# Mutating a nanobody against a putative HicB family nuclease

An exposed protein surface that mixes hydrophobic side chains, backbone groups and charges poses a chemical problem: a binder must cover the nonpolar parts while compensating polar groups for the water they lose. The site studied here, on a putative RNase H-like HicB family nuclease from Sphaerotilaceae, spread such a mixture across β-strands and their flanking loops.

Target sequence, possibly a single domain: MSFFIYPVVVDLPTDRTGWAVVVPDLPGCFAGGNSLAEAMAAARGAVIRWVVTARAEGLAVPPPSSIEALQAMPDYRGWVVRTIQVELPD

Starting nanobody (VHH): QVQLVESGGGLVQPGGSLRLSCAASGFTFDRAYLNWYRQVPGQGLEWVTSILRGGSIRYADSVKGRFTVSRDNPKSTVSLQMNSLKPEDTGVYYCMAVDFGGSFQEHWGQGTQVTVSS

Modelled complex:
Amino acid sequence: MSFFIYPVVVDLPTDRTGWAVVVPDLPGCFAGGNSLAEAMAAARGAVIRWVVTARAEGLAVPPPSSIEALQAMPDYRGWVVRTIQVELPD
Amino acid sequence: QVQLVESGGGLVQPGGSLRLSCAASGFTFDRAYLNWYRQVPGQGLEWVTSILRGGSIRYADSVKGRFTVSRDNPKSTVSLQMNSLKPEDTGVYYCMAVDFGGSFQEHWGQGTQVTVSS
């Protein structure tokens, strides 16, 4: 059992959308939900699936970036930065 | 029912270009995250690019500077312009959408073959 902490960026809901959580260090890893808590839980699941798939293909799991590095990226201007912790079986 | 249909694949020489298109229906397209993945022979699915809502775009390092993704919300299409193609770009290209105004489920197309060879 290993614990990983990844920074995430949160796209706030609108009148037409729910919450979205993107994991920038894990390409293609994102999830959503009808609340922040739901979206964060879904994002933890998405990270687990991403890592399990990467390991099955013999690929390295990218290390987490610093929060400062993500906040400097113009791609995420206006997004809210949070962290998630995931437990991964060894 | 959700449908994603890719087109524009084909055979091209190294250094050539192709433009892929993905036509979408059955969900709220303008609020969706739109993605391209590819399956390279002998490998699993590789993420290529995403357009997030609000217009943020990310590319895989292997395609950055060569590929350009775009979306046309009125026409419910996402496109992938692929320039300076290499043999390692060979694969089946899939579009994928997640509707953040709906069920939050992934919807996948059937794929279009891209072959880069002399």
């Amino acid at each position: 059992m290993s614990f990983f902490i990844y920074p995430v960026v949160v796209d706030l809901p609108t009148d037409r959308t729910g919450w979205a959580v993107v994991v920038p260090d894990l390409p293609g890893c994102f999830a959503g939900g009808n609340s922040l808590a739901e979206a964060m839980a879904a994002a933890r699941g998405a990270v687990i699936r991403w890592v399990v798939t990467a390991r099955a293909e013999g690929l390295a799991v990218p290390p987490p970036s610093s929060i400062e590095a993500l906040q400097a990226m113009p791609d995420y201007r206006g997004w809210v930065v949070r962290t998630i912790q995931v437990e991964l079986p060894d | 029912q959700v449908q994603l249909v890719e087109s524009g694949g084909g055979l091209v020489q190294p250094g050539g270009s192709l433009r892929l298109s993905c036509a979408a229906s059955g969900f709220t397209f303008d609020r969706a995250y739109l993605n391209w993945y590819r399956q390279v022979p002998g490998q699993g699915l590789e993420w290529v690019t995403s357009i997030l809502r609000g217009g943020s775009i990310r590319y895989a390092d292997s395609v950055k500077g060569r590929f350009t993704v775009s979306r046309d919300n009125p026409k419910s299409t996402v496109s992938l312009q692929m320039n300076s193609l290499k043999p390692e770009d060979t694969g089946v290209y899939y579009c994928m959408a997640v509707d953040f105004g709906g069920s939050f489920q992934e919807h996948w197309g059937q794929g279009t073959q891209v072959t880069v060879s002399s």

All structures and binding outcomes below are predictions, with no measured affinities to support them. A script chose the mutations, and each mutant was built on and compared with the template, the best design up to that point. Residues are numbered sequentially along each chain, not by an antibody scheme.

## 1. R53Y

In the starting design, R53 in CDR2 formed a salt bridge with target D11, hydrogen-bonded to the target's L12 backbone and T17, and lay against that threonine. The calculation strongly disfavored tyrosine here. The mutant could not be placed reliably on the target, but losing the positive charge opposite D11 was a plausible cause.

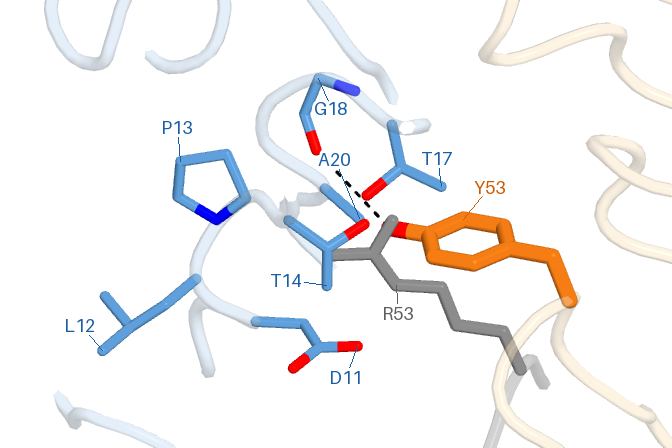
R53Y, with the old side chain in gray, the new one in orange, and target residues including D11, L12 and T17 in blue. These views use one predicted model apiece and draw its polar contacts as dashes; only those that persist from model to model count as bonds in the text.

## 2. F104H

Histidine replaced F104 in CDR3, whose ring rested on target G18, G32, G33 and N34. This mutant was disfavored, and its binding geometry was uncertain. Glycines leave the backbone open to close packing, and a smaller, more polar ring probably covered that surface less well.

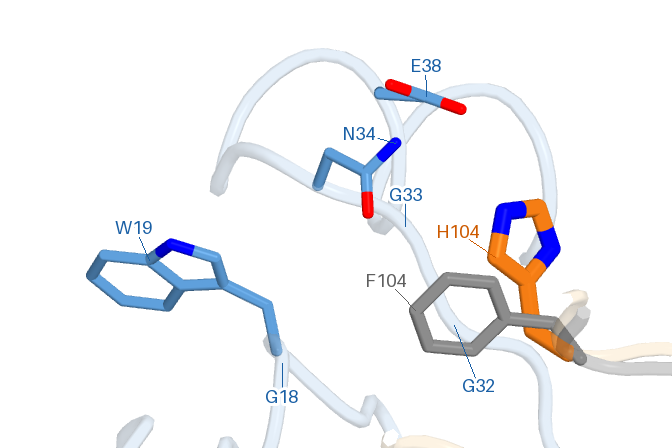
F104H beside target G18, G32, G33 and N34.

## 3. I57Q

I57 in CDR2, which only grazed target D75, became glutamine. The calculation had no clear preference, so the template was retained. Glutamine also made little contact with D75. Elsewhere, binder R53 traded its hydrogen bond to target T17 for one to the D11 backbone, and binder S56 lost its bond to the target D75 backbone. Position 57 appeared peripheral.

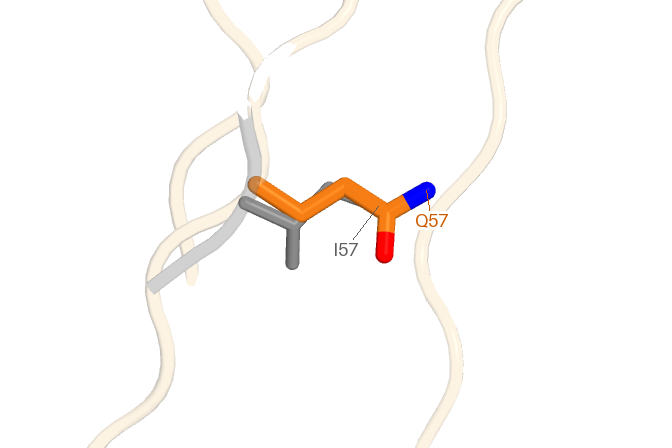
I57Q, with no target residue near enough to be drawn.

## 4. Y33S

Y33 in CDR1 covered the target strand residues A20, V22 and F30. Its replacement by serine was heavily disfavored. No dependable model of the complex emerged, though so short a side chain would be expected to leave much of this hydrophobic patch uncovered.

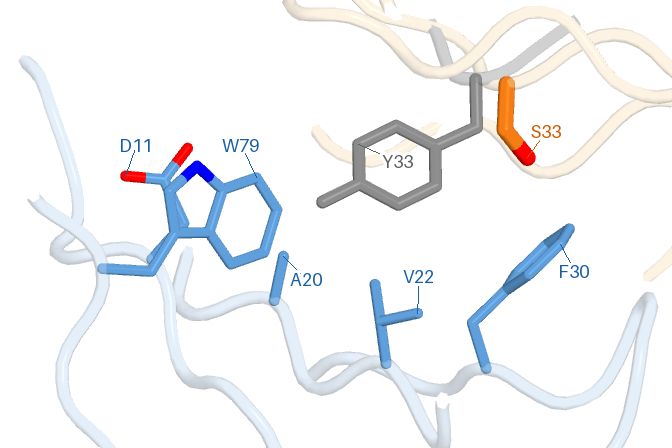
Y33S opposite target A20, V22 and F30.

## 5. D30N

This mutation put a neutral amide in place of the carboxylate of D30, the CDR1 residue that formed a salt bridge with target R16. The calculation disfavored it and left its contacts unresolved. Because asparagine and aspartate are nearly the same size, the lost charge was the likeliest explanation, particularly with binder R31 also close to the target arginine.

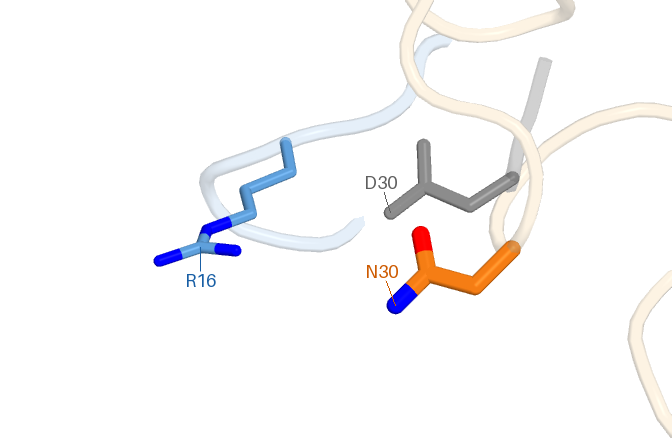
D30N and target R16.

## 6. F100N

Asparagine was substituted for F100 in CDR3, which contacted target A20, F30, A31 and G32 and shared a backbone hydrogen bond with target G18. The mutant was disfavored by a wide margin and had no trustworthy pose. A polar amide was presumably costly to bury against this largely nonpolar surface.

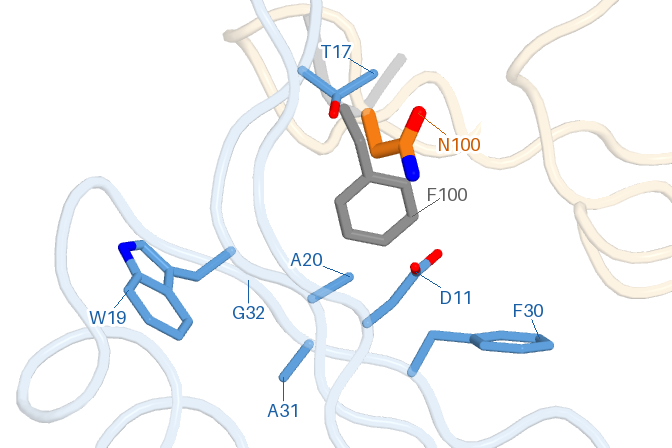
F100N near target A20, F30, A31 and G32.

## 7. L52N

L52 in CDR2 leaned against target W79. With asparagine in its place, the design was disfavored by the calculation. The new contacts could not be established, but since the side chains are roughly similar in size, the result suggested a need for nonpolar character beside the tryptophan.

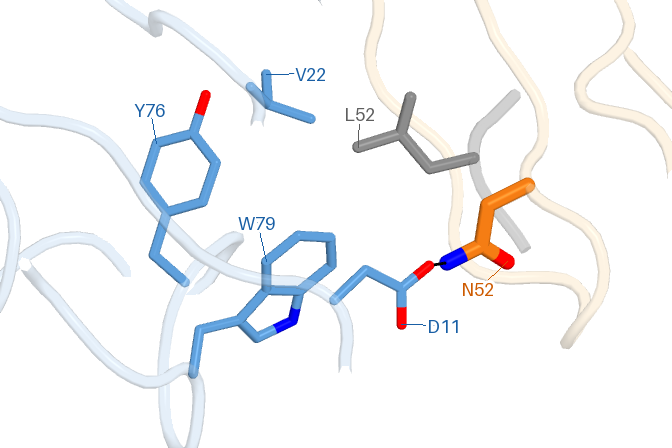
L52N with target V22, Y76 and W79.

## 8. F104L

Leucine was tried at binder position 104, where phenylalanine lay over target G18 and G32 through N34. The calculation disfavored this mutant sharply and gave no reliable placement. Leucine is hydrophobic, yet it cost more than histidine had, implying that a flat aromatic face mattered on this glycine-rich surface.

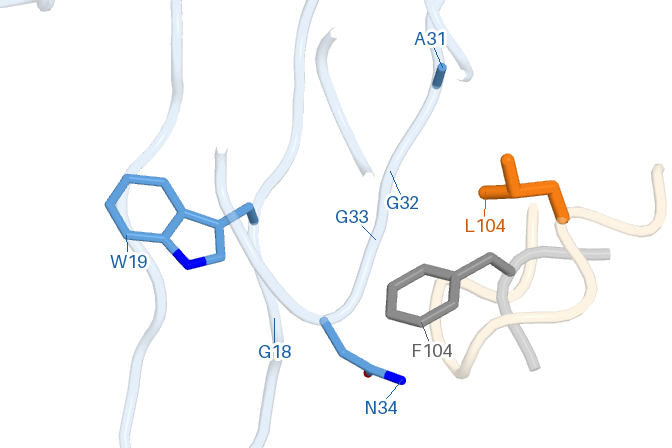
F104L alongside target G18, G32, G33 and N34.

## 9. L52P

Binder L52, the packing partner of target W79, was changed to proline. This substitution was strongly disfavored, and the bound arrangement remained in doubt. Proline has less reach than leucine and restricts the backbone, so it may have both withdrawn the contact and distorted CDR2.

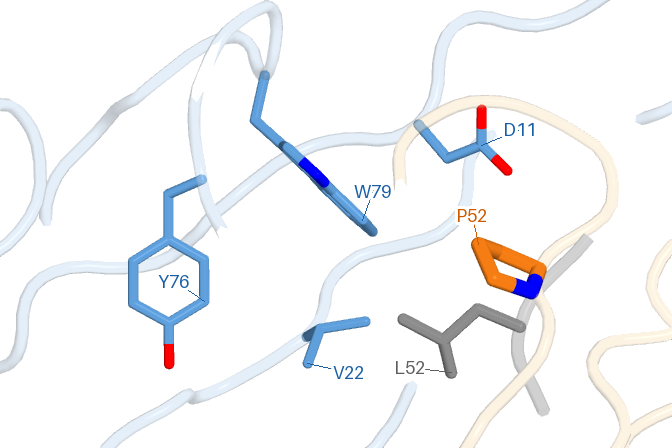
L52P near target V22, Y76 and W79.

## 10. F100Y

Tyrosine added a hydroxyl to binder F100, whose ring sat against target A20, F30, A31 and G32. The mutant was neither favored nor disfavored, and was not carried forward. Y100 kept the backbone bond to target G18 and gained a hydrogen bond to the A31 backbone, but no longer packed against F30. The gain and loss may have offset each other.

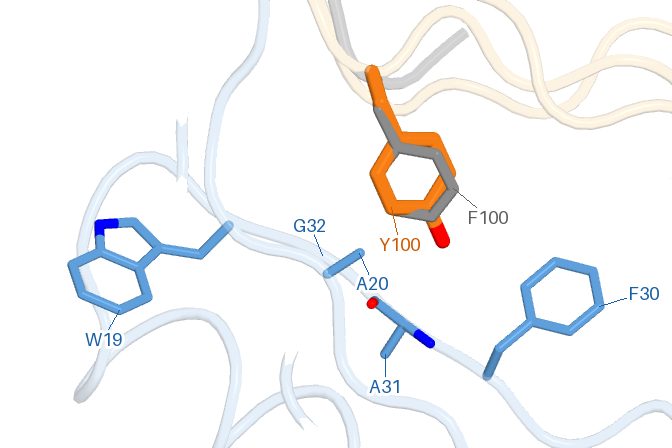
F100Y beside target A20, F30, A31 and G32.

## 11. R31F

R31 in CDR1 touched target R16 and T17, bringing like charges close together. Exchanging it for phenylalanine made little difference to the calculation, and the template stood. F31 preserved the packing without the charge, but the salt bridge from binder D30 to target R16 disappeared, possibly cancelling any relief from repulsion.

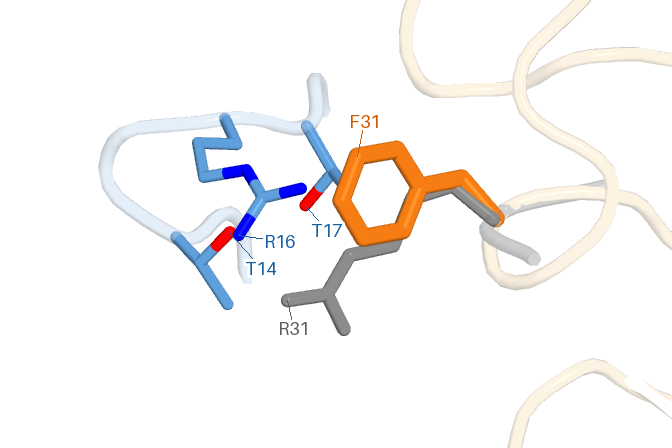
R31F with target T14, R16 and T17.

## 12. T28Q

Glutamine replaced T28, a CDR1 residue at the edge of contact with target R16. The calculation rated mutant and template about equally, so threonine stayed. The longer side chain did form a hydrogen bond with R16, but such a bond at the rim probably offered little over bonding to water.

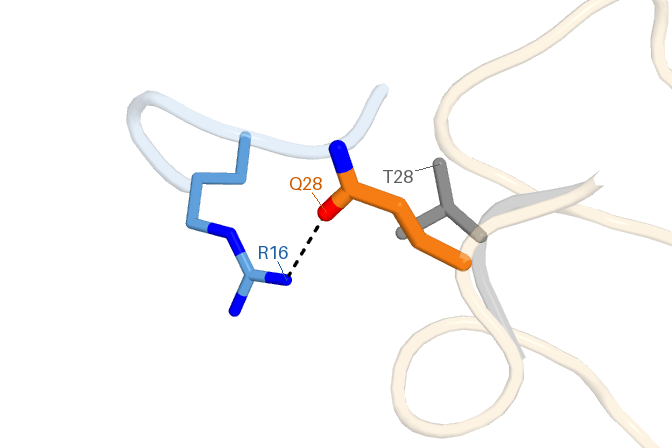
T28Q and target R16.

## 13. R53G

Glycine removed the side chain of binder R53, which had engaged target D11, L12 and T17. The mutant was disfavored, though less severely than R53Y, and its pose was uncertain. Both mutations sacrificed the charge and hydrogen-bond donors of arginine; tyrosine may have paid a further price for poorly accommodated bulk.

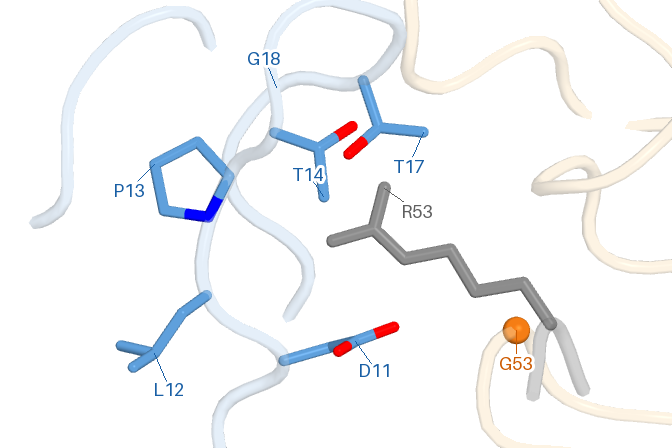
R53G opposite target D11, L12 and T17.

## 14. Y33H

Binder Y33, lying across target A20, V22 and F30, became histidine. The calculation disfavored the change by a large margin, without settling on a bound geometry. Taken with Y33S, this suggested that a ring alone was insufficient and that the patch called for the larger, more hydrophobic surface of tyrosine.

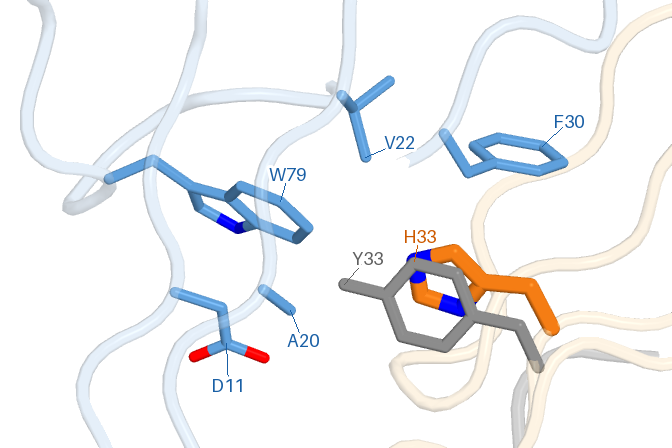
Y33H near target D11, A20, V22 and F30.

## 15. F100I

Isoleucine took the place of binder F100, which spanned target A20 and F30 through G32. This mutant was favored by the calculation and became the template. I100 kept the backbone bond to target G18 and packed against T17 and A20, giving up F30, A31 and G32. Binder L52 also reached target V22, while binder F104 lost contact with target N34. Alongside the asparagine and tyrosine results, this suggested that the position needed hydrophobic bulk, and that a compact branched shape let the nanobody seat better.

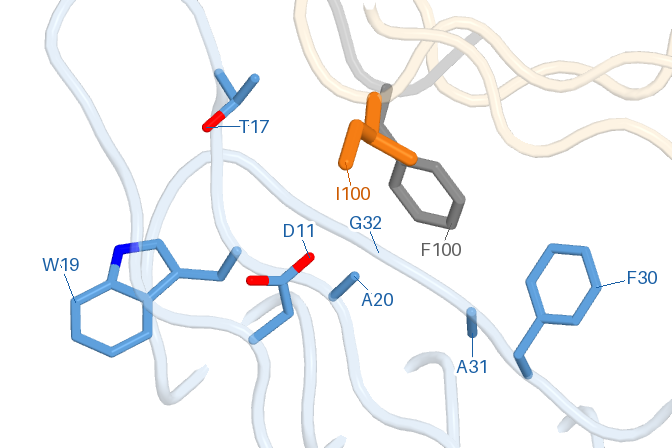
F100I with target T17, A20, F30 and G32.

## 16. L52F

In the template carrying F100I, binder L52 contacted target V22 and W79. The calculation favored phenylalanine at this position, and the mutation was kept. F52 had the same partners, so the contacts alone did not explain the gain. A broader nonpolar side chain may have filled the space more completely, consistent with the losses seen for asparagine and proline.

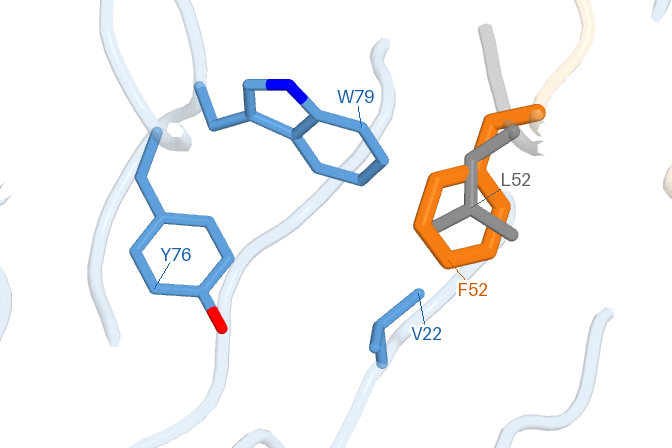
L52F beside target V22, Y76 and W79.

## 17. S56I

S56 in CDR2, which by now only brushed target D75 and W79, was changed to isoleucine. The mutation was favored and joined F100I and L52F in the template. I56 packed against target D75, Y76 and W79, while binder F52 gained packing with target F30 and binder R53 with target D11. The larger nonpolar side chain likely extended the hydrophobic interface onto the target's aromatic loop residues.

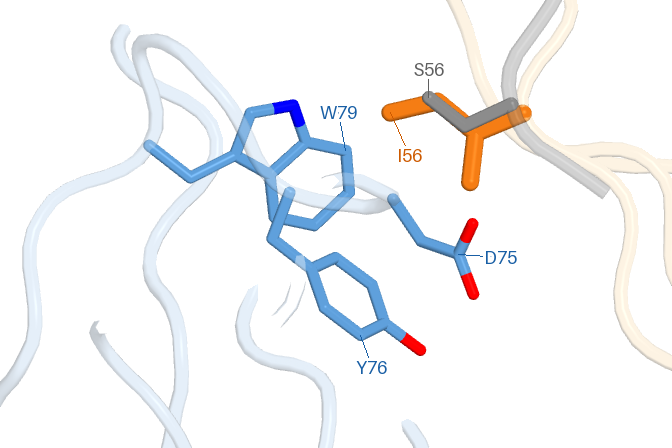
S56I alongside target D75, Y76 and W79.

## 18. T28I

Binder T28, still scarcely in contact with target R16, was replaced by isoleucine. The calculation was essentially indifferent, and the mutation was not adopted. I28 remained as marginal as threonine. A salt bridge appeared elsewhere, between binder R58 and target D75, without evident benefit. Position 28 seemed too peripheral for its polarity to matter much.

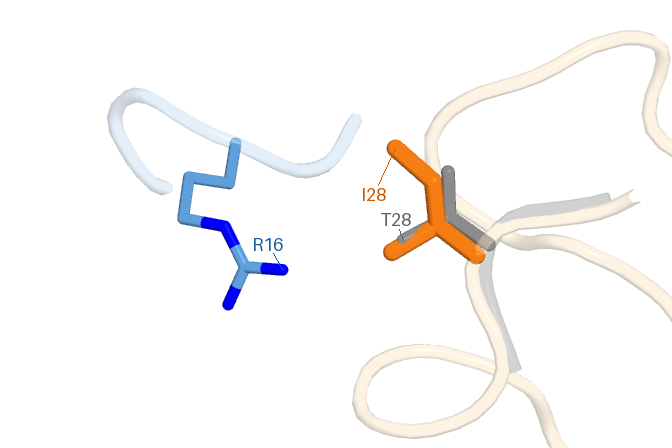
T28I and target R16.

## The resulting design

The best design combined F100I, L52F and S56I, and the calculation strongly favored it over the starting nanobody. Its interface was predicted with confidence.

Final sequence: QVQLVESGGGLVQPGGSLRLSCAASGFTFDRAYLNWYRQVPGQGLEWVTSIFRGGIIRYADSVKGRFTVSRDNPKSTVSLQMNSLKPEDTGVYYCMAVDIGGSFQEHWGQGTQVTVSS

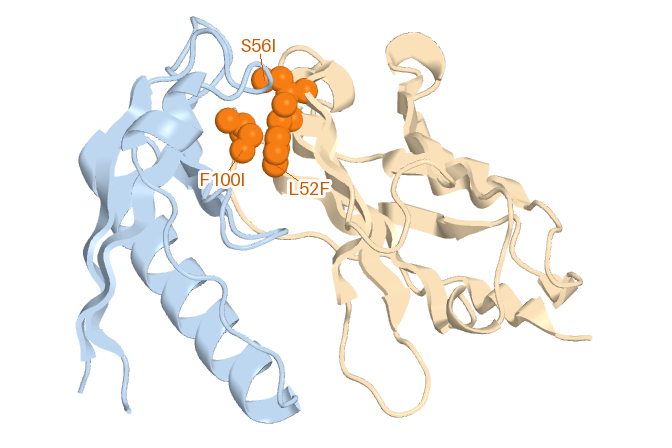
The whole final complex, with the target in pale blue, the binder in pale orange, and the side chains changed by L52F, S56I and F100I as orange spheres.

## What the predictions favored at this site

The predictions favored close nonpolar coverage of target A20, V22 and F30, continuing onto Y76 and W79. On the binder, this meant tyrosine at 33, phenylalanine at 52, and isoleucine at 56 and 100, with the backbone of residue 100 hydrogen-bonded to target G18. Shape appeared to matter along with hydrophobicity: an aliphatic side chain outperformed phenylalanine at 100, whereas phenylalanine outperformed leucine at 52 and at 104, where it lay over the target's glycines. In the final model, binder N35, M96 and V98 also contacted target F30, and framework residues Y37 and W47 met the target loop around G28, although none of these was mutated.

Among the polar contacts, the calculation preferred complementary charges, with binder R53 facing target D11 and binder D30 facing target R16. Binder positions 28, 31 and 57 tolerated the substitutions tried, and new hydrogen bonds from positions 28 and 100 brought no clear gain in predicted binding.

By these predictions, the changes to avoid were removing the charge at binder position 30 or 53, placing smaller polar residues at 33, 100 or 104, putting asparagine or proline at 52, and exchanging the flat ring at 104 for leucine.